# Side-chain substitutions in a minibinder against inorganic diphosphatase

The target is inorganic diphosphatase from the FCB group.

Target sequence: MNSAGWVDWELWEGFIRLKGITIDRPLHSVHPQYEEIVYPIDYGYVNSTVSADGEEQDIFVGTANNGLVGAIFTEDHQKSDRECKLIYDCSPKEIYLVNGFINFLPNLMHGRLLMRYLMKDLW

Starting binder sequence: SKEEEANILLAMMISFEVVLKKYDYAMDDASEEEEKEILKEILKSLSSLIDEAEERIEEAEDEEMKELFKSLKRTLKKFYDHVEKDLKN

Backbone model:
Amino acid sequence: MNSAGWVDWELWEGFIRLKGITIDRPLHSVHPQYEEIVYPIDYGYVNSTVSADGEEQDIFVGTANNGLVGAIFTEDHQKSDRECKLIYDCSPKEIYLVNGFINFLPNLMHGRLLMRYLMKDLW
Amino acid sequence: SKEEEANILLAMMISFEVVLKKYDYAMDDASEEEEKEILKEILKSLSSLIDEAEERIEEAEDEEMKELFKSLKRTLKKFYDHVEKDLKN
Repeated sequence: MNSAGWVDWELWEGFIRLKGITIDRPLHSVHPQYEEIVYPIDYGYVNSTVSADGEEQDIFVGTANNGLVGAIFTEDHQKSDRECKLIYDCSPKEIYLVNGFINFLPNLMHGRLLMRYLMKDLW
Repeated sequence: SKEEEANILLAMMISFEVVLKKYDYAMDDASEEEEKEILKEILKSLSSLIDEAEERIEEAEDEEMKELFKSLKRTLKKFYDHVEKDLKN
């Protein structure tokens, strides 16, 4: 068993509410290095956070006002880097967009989606 | 203070992330002997984090922070039990 299933949803949701979010890749913005990559929903970071790598905690932010609904565990093949990206306020449609986006160019990155709730319970 | 409690919580969350990365290494890459030693180290780290969470819960001045420490403690205990089962098998 790997550690991806050990996300503390309540802790992260509370911490997000405590610290807030900064969006630095808005919807429809183009990735600064890979022009074929266009963000399908807002993307940014949770303020005043770090991962073990010293980077702020990344987060996708949708339009559904439903709080923390999942995470996607990514592997960046160019950097040989693994990250967790939170999925916040995302409708089912937006969750599919996030998963499709992360996995769109598998030579660059792939990800495994972890849902807080069953997809059927979010409709 | 609430800011000081939030800084402590963040430090504990980082420590837990380090533990989770060690666990991934143990399960994915380590030899059988190395795996068991890493899992033992993880249990010690989790025990220390659980003890600190208990202390923070008892000392918490802010109710919102208290609930976040409780949430962390629950997750740490569940993971501890999980790792303990792995070590026995």

All structures and binding outcomes described here are computational predictions, not measurements.

## The face against target Leu11 and Phe15

The first variant changes binder Leu9 to Tyr and Tyr23 to Phe, both in helix 1. Leu9 rests against target Leu11 and Phe15, and Tyr23 against target Asn2. The pair is predicted to be very harmful. No reliable binding arrangement emerges, so it is only a guess that tyrosine is too bulky at position 9.

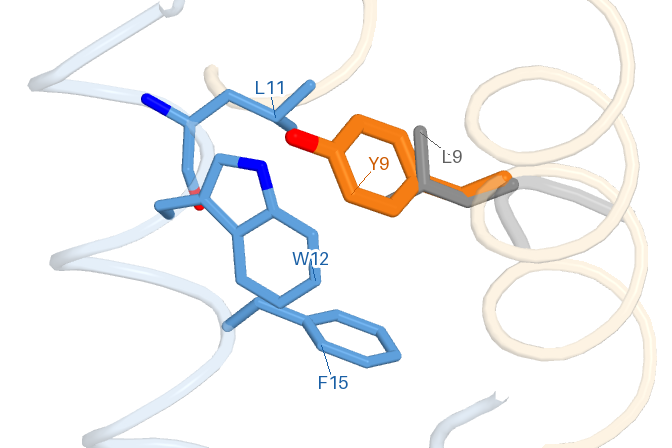
Binder Leu9 to Tyr, overlaid on the parent's pose near target Leu11, Trp12 and Phe15, with the old side chain gray, the new one orange and target residues blue. Only one of the repeated predictions is pictured each time, with dashes for its possible hydrogen bonds; the text follows the consensus of the predictions, so the two can differ.

In helix 3, binder Leu72 also touches target Leu11. Changing Leu72 to Trp is expected to hurt badly. The complex cannot be modelled with confidence, perhaps because the large indole fits poorly in a space suited to leucine.

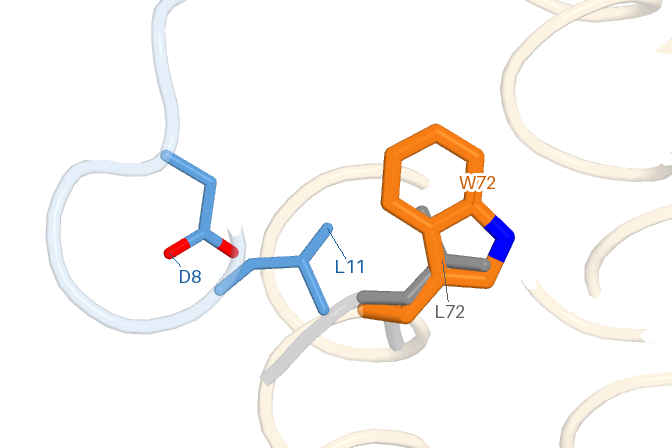
Binder Leu72 to Trp, with target Asp8 and Leu11.

Next come binder Ala6 to Leu and Tyr23 to Trp, toward opposite ends of helix 1. Ala6 only grazes target Phe15, Leu18 and Lys19, while Tyr23 meets target Asn2. This variant is predicted to be helpful and becomes the parent sequence, on which further substitutions are made. Leu6 now sits against all three of its neighbors, and Trp23 keeps the Asn2 contact. Better filling of a largely nonpolar patch is a plausible reason, though either substitution could contribute.

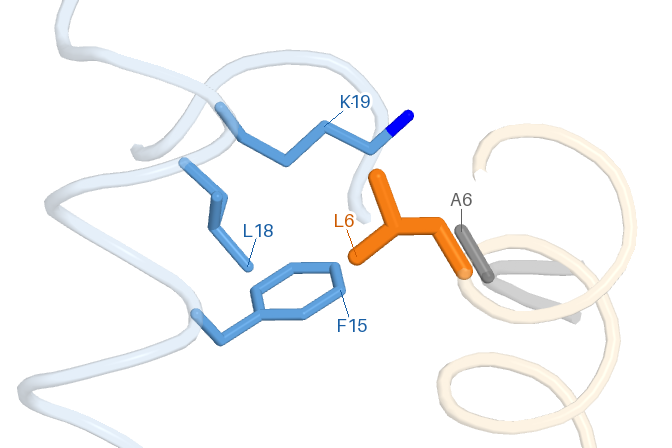
Binder Ala6 to Leu, with target Phe15, Leu18 and Lys19.

## The target loop around Ala52 and its surroundings

Binder Glu17, in helix 1, lies against target Ser51 and Ala52 and hydrogen-bonds to the Ala52 backbone. Glu17 to Gln is paired with Glu58 to Lys, at a helix 2 site with no lasting target contact. Together they are expected to hurt. Gln17 only brushes the target, but the charge reversal at position 58 could also matter, so glutamine cannot be singled out.

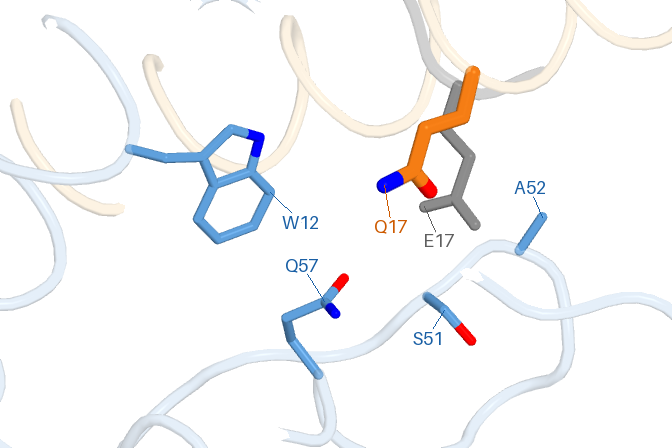
Binder Glu17 to Gln, with target Trp12, Ser51, Ala52 and Gln57.

Another helix 1 variant combines Asn7 to Glu with Leu10 to Ala. Asn7 has no regular partner, whereas Leu10 touches target Phe15 and Thr49. The combination is expected to help, and both substitutions enter the parent sequence. Ala10 still reaches Phe15, Glu7 stays free, and binder Val18 now meets target Ala52. A smaller residue at position 10 may let the helix settle against the loop, although its effect is not isolated.

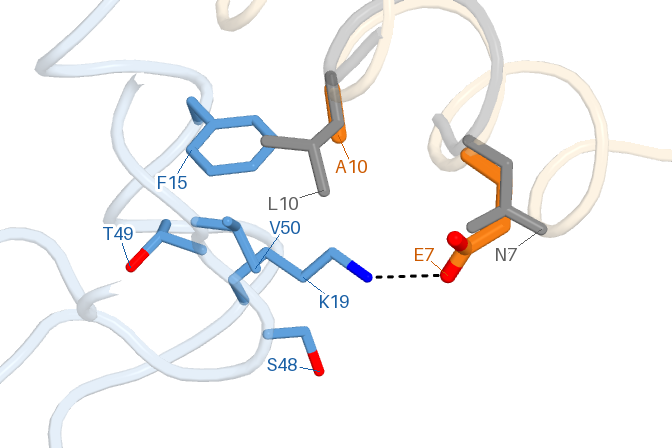
Binder Leu10 to Ala and Asn7 to Glu, with target Phe15, Lys19, Thr49 and Val50.

Binder Lys21, in helix 1, touches target Ala52 and forms a salt bridge with target Asp53, while Phe79 in helix 3 leans on target Trp6. Changing Lys21 to Met and Phe79 to Tyr is predicted to be strongly harmful. The binder has no dependable placement, leaving it unclear whether the lost charge or the added hydroxyl is responsible.

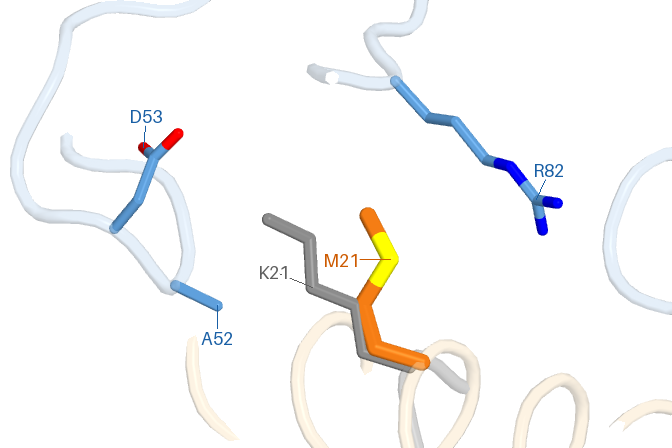
Binder Lys21 to Met, overlaid on the parent's pose near target Ala52, Asp53 and Arg82.

## The two ends of the interface

The next variant returns binder Leu6 to Ala and changes His82 to Glu in helix 3. Leu6 covers target Phe15, Leu18 and Lys19, and His82 touches target Trp6. These substitutions are expected to hurt greatly. Glu82 still meets Trp6, but Ala6 hardly reaches its patch and binder Glu17 loses its loop contacts. This fits a need for nonpolar bulk at position 6, though the new charge may share the blame.

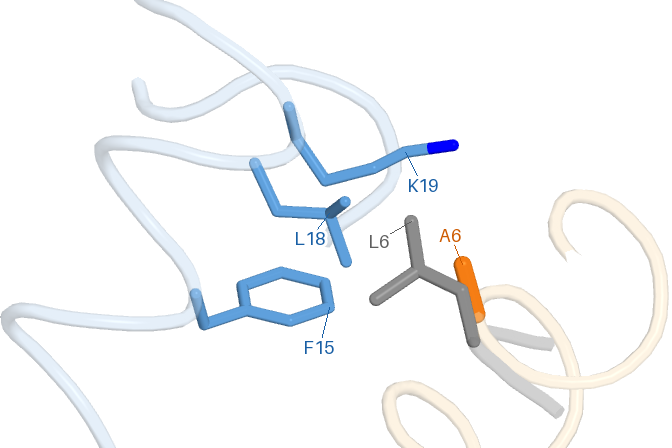
Binder Leu6 to Ala, with target Phe15, Leu18 and Lys19.

Binder Glu64, in helix 3, forms a salt bridge with target Arg17 and touches target Leu18. On its own, Glu64 to Arg is predicted to be very harmful. There is no trustworthy complex to inspect, but replacing an attraction with two neighboring positive charges is a likely cause.

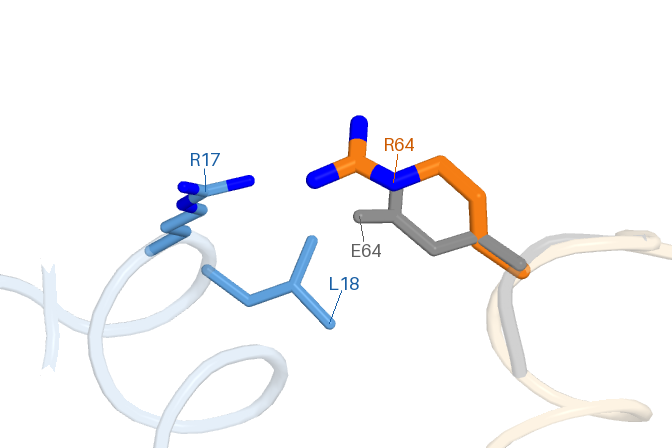
Binder Glu64 to Arg, with target Arg17 and Leu18.

Two polar binder sites then change together, Asp24 to Asn in helix 1 and Ser71 to Lys in helix 3. Asp24 hydrogen-bonds to the backbone and side chain of target Ser3, and Ser71 to target Asp8. The variant is expected to hurt severely, and its position on the target is uncertain. Either set of bonds might suffer, since asparagine is a weaker acceptor than aspartate and lysine is much longer than serine.

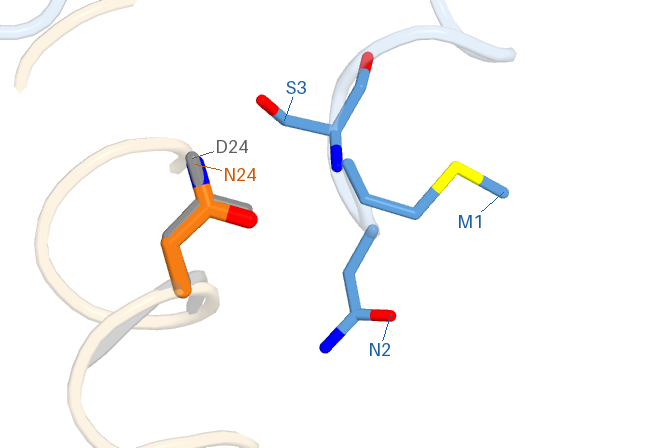
Binder Asp24 to Asn, overlaid on the parent's pose near target Met1, Asn2 and Ser3.

## Along binder helix 1

Binder Ile14 rests on target Val50, and Lys21 contacts target Ala52 and Asp53. Changing Ile14 to Leu and Lys21 to Phe is predicted to be highly harmful. The binder shifts: Leu14 meets target Trp12, Val50, Ser51 and Gln57, and Phe21 meets target Phe73, Thr74 and Arg82. Binder Met13 meanwhile leaves target Phe15, suggesting that the new contacts come at the expense of the original fit.

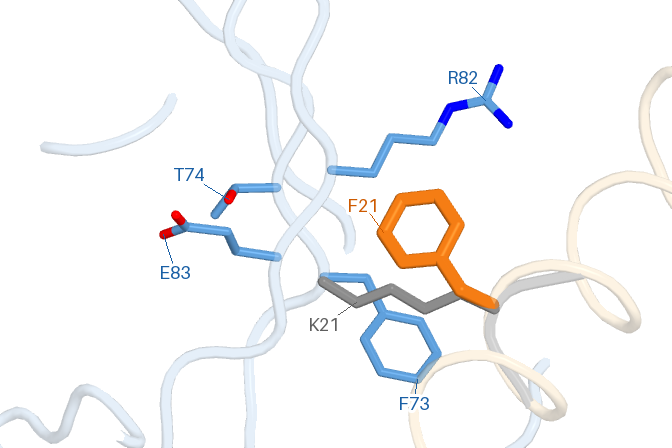
Binder Lys21 to Phe, with the parent overlaid on the new pose near target Phe73, Thr74, Arg82 and Glu83.

Binder Ile14 to Thr alters the same contact with target Val50. It is predicted to be helpful and joins the parent sequence. Thr14 still touches Val50 and adds a hydrogen bond to its backbone. Threonine probably suits this loop because it branches like isoleucine while offering a hydroxyl to an exposed peptide group. The gain comes even though binder Lys21 loses its salt bridge to target Asp53.

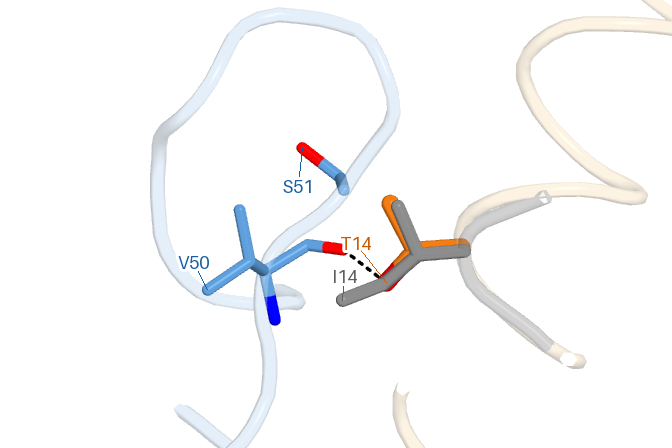
Binder Ile14 to Thr, with target Val50 and Ser51.

Near the binder's N-terminus, Lys2 to Glu accompanies Leu6 to Asn. Lys2 skims target Leu18, and Leu6 lies on target Phe15 and Leu18. The pair is expected to hurt. Glu2 has no stable partner, Asn6 makes only glancing contacts, and binder Glu64 leaves Leu18. A polar amide is probably a poor match for this greasy patch, although the charge reversal may contribute.

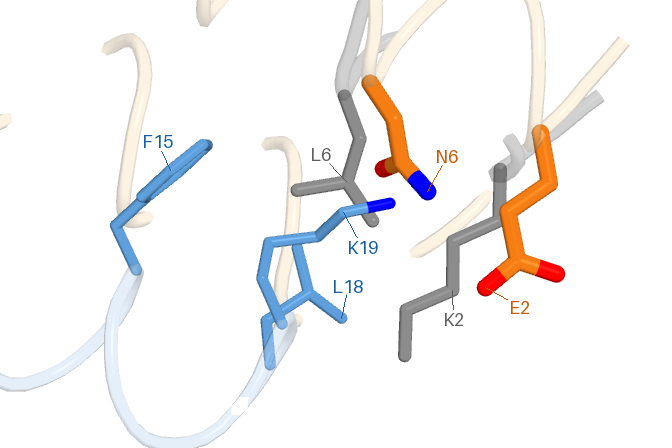
Binder Leu6 to Asn and Lys2 to Glu, with target Phe15, Leu18 and Lys19.

## Binder helix 3 and the neighboring helices

Binder Asp24 hydrogen-bonds to target Asn2 and Ser3, while Leu68 in helix 3 covers target Leu11 and Gly14. Asp24 to Glu with Leu68 to Val is predicted to be very harmful. Glu24 retains only the bond to the Ser3 backbone, and Val68 trades Leu11 for target Leu18. Both substitutions preserve chemical character, so length and shape seem to matter at one or both sites.

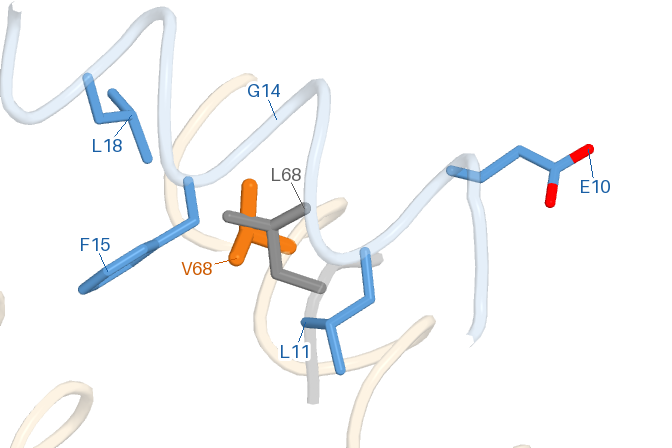
Binder Leu68 to Val, with target Leu11, Gly14, Phe15 and Leu18.

Binder Glu17 to Gln returns, now with Ser71 to Arg. The original residues hydrogen-bond to the target's Ala52 backbone and Asp8, respectively. This variant is predicted to be harmful. Arg71 forms salt bridges with target Asp8 and Glu10, and Gln17 turns to target Trp12 and Gln57. However, binder Thr14 loses its hydrogen bond, and Val18 and Lys21 leave target Ala52. The losses along the loop may outweigh the new salt bridges.

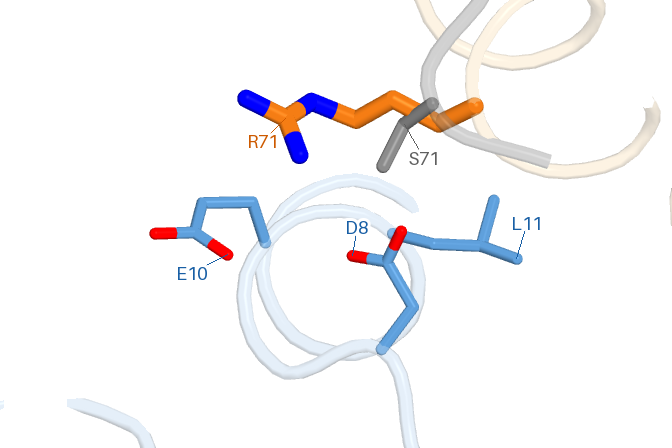
Binder Ser71 to Arg, with target Asp8, Glu10 and Leu11.

Binder Leu72 to Trp is tried again in the current parent sequence, where Leu72 still touches target Leu11. Once more it is expected to hurt badly. Trp72 keeps that contact, so the contacts do not explain the result; crowding within the binder is one possibility.

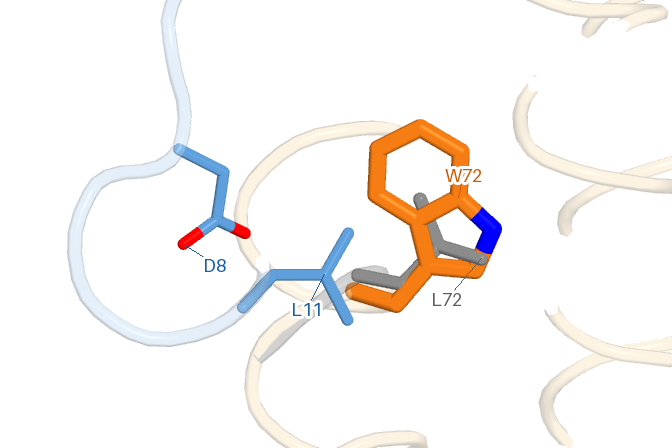
Binder Leu72 to Trp, beside target Asp8 and Leu11.

Another variant pairs binder Glu17 to Gln with Glu55 to Lys. Glu17 engages target Ser51 and Ala52, while binder Glu55 in helix 2 has no persistent target contact. The pair is predicted to be harmless but brings no gain, and the parent sequence stands. Lys55 stays free, and Gln17 hydrogen-bonds to target Gln57, perhaps compensating for the lost backbone bond.

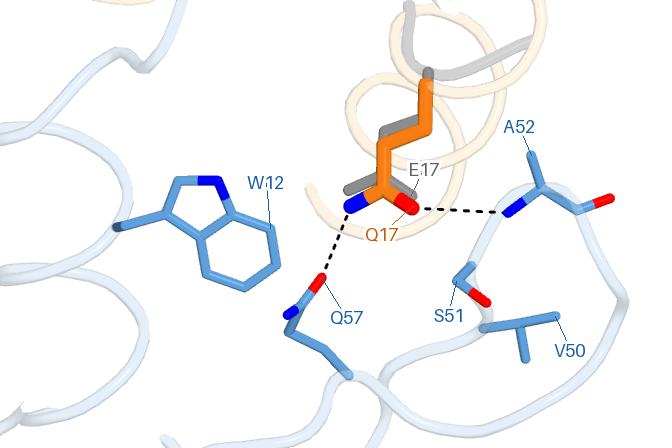
Binder Glu17 to Gln, near target Trp12, Val50, Ser51, Ala52 and Gln57.

Binder Glu17 to Gln, at the same loop contact, next comes with Ser47 to Asp, another helix 2 site without a steady partner. This is expected neither to help nor to hurt, and is not carried forward. Gln17 touches target Ser51 and Asp47 remains unengaged, suggesting that the bond to target Ala52 is dispensable here.

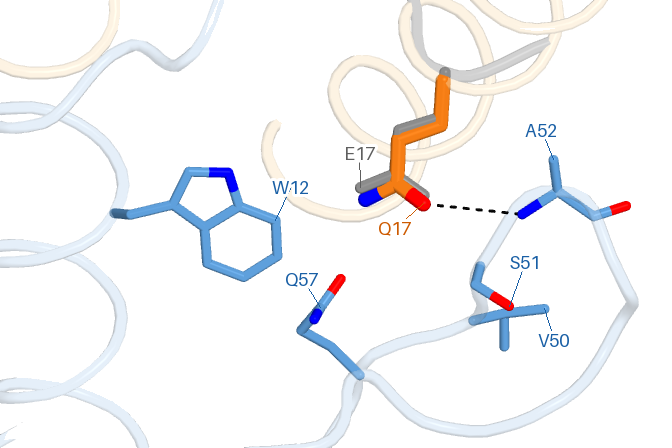
Binder Glu17 to Gln, shown with target Trp12, Val50, Ser51, Ala52 and Gln57.

Binder Leu6 to Val and Phe79 to Leu shrink two nonpolar residues, the first lying on target Phe15 and Leu18, the second on target Trp6. The variant is predicted to be harmless, though it does not replace the parent sequence. Val6 meets target Lys19, Leu79 keeps Trp6, and binder Leu9 picks up Phe15. Both sites appear to tolerate a somewhat smaller hydrophobic group.

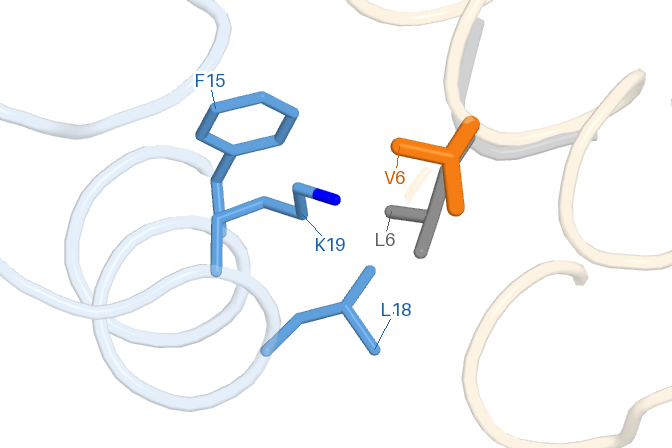
Binder Leu6 to Val, with target Phe15, Leu18 and Lys19.

Binder Lys2 to Ala is combined with Leu72 to Glu. Lys2 scarcely reaches target Leu18, while Leu72 sits on target Leu11. The substitutions are expected to hurt greatly. Ala2 makes no lasting contact, and Glu72 still touches Leu11 but lies close to the negative charge of target Asp8. Repulsion and the cost of placing a carboxylate against a nonpolar surface are likely reasons, though position 72 is not tested alone here.

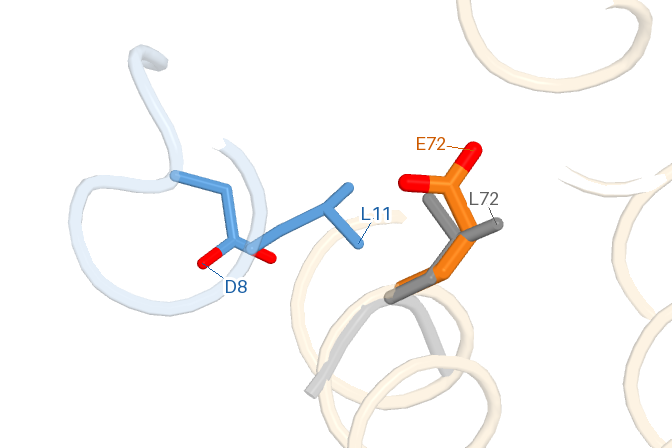
Binder Leu72 to Glu, with target Asp8 and Leu11.

## The whole interface

The best design carries Ala6 to Leu, Asn7 to Glu, Leu10 to Ala, Ile14 to Thr and Tyr23 to Trp. It is predicted to be far better than the starting binder, and its interface is modelled with confidence.

Final binder sequence: SKEEELEILAAMMTSFEVVLKKWDYAMDDASEEEEKEILKEILKSLSSLIDEAEERIEEAEDEEMKELFKSLKRTLKKFYDHVEKDLKN

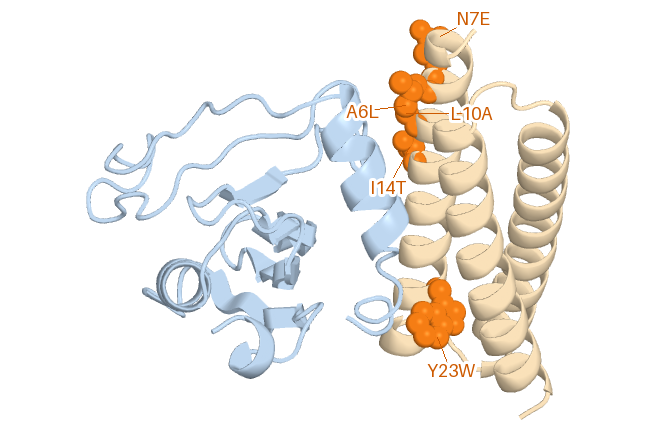
The final complex, with the target pale blue, the binder pale orange and the side chains that differ from the start as orange spheres.

The predictions favor a binder that covers target Leu11, Phe15 and Leu18 with moderately sized nonpolar side chains, here Leu6, Leu9, Met13, Leu68 and Leu72, alongside a small Ala10. Valine appears acceptable at position 6, whereas variants with alanine or asparagine there fare worse. Binder Leu20, Lys78, Phe79 and His82 surround target Trp6, and Trp23 rests against target Asn2 and Ser3.

Around this core, the predictions favor short polar groups: binder Thr14 for the backbone of target Val50, Asp24 for target Asn2 and Ser3, and Ser71 and Thr75 for target Asp8. Binder position 17 takes glutamate or, in some combinations, glutamine.

They most clearly disfavor tryptophan at binder position 72 and arginine in place of Glu64, each tested alone. Paired substitutions also argue, less directly, against an acid at position 72 and against replacing Lys21, Asp24 or Ser71. Extra contacts appear to offer little when they displace the binder from those it already makes.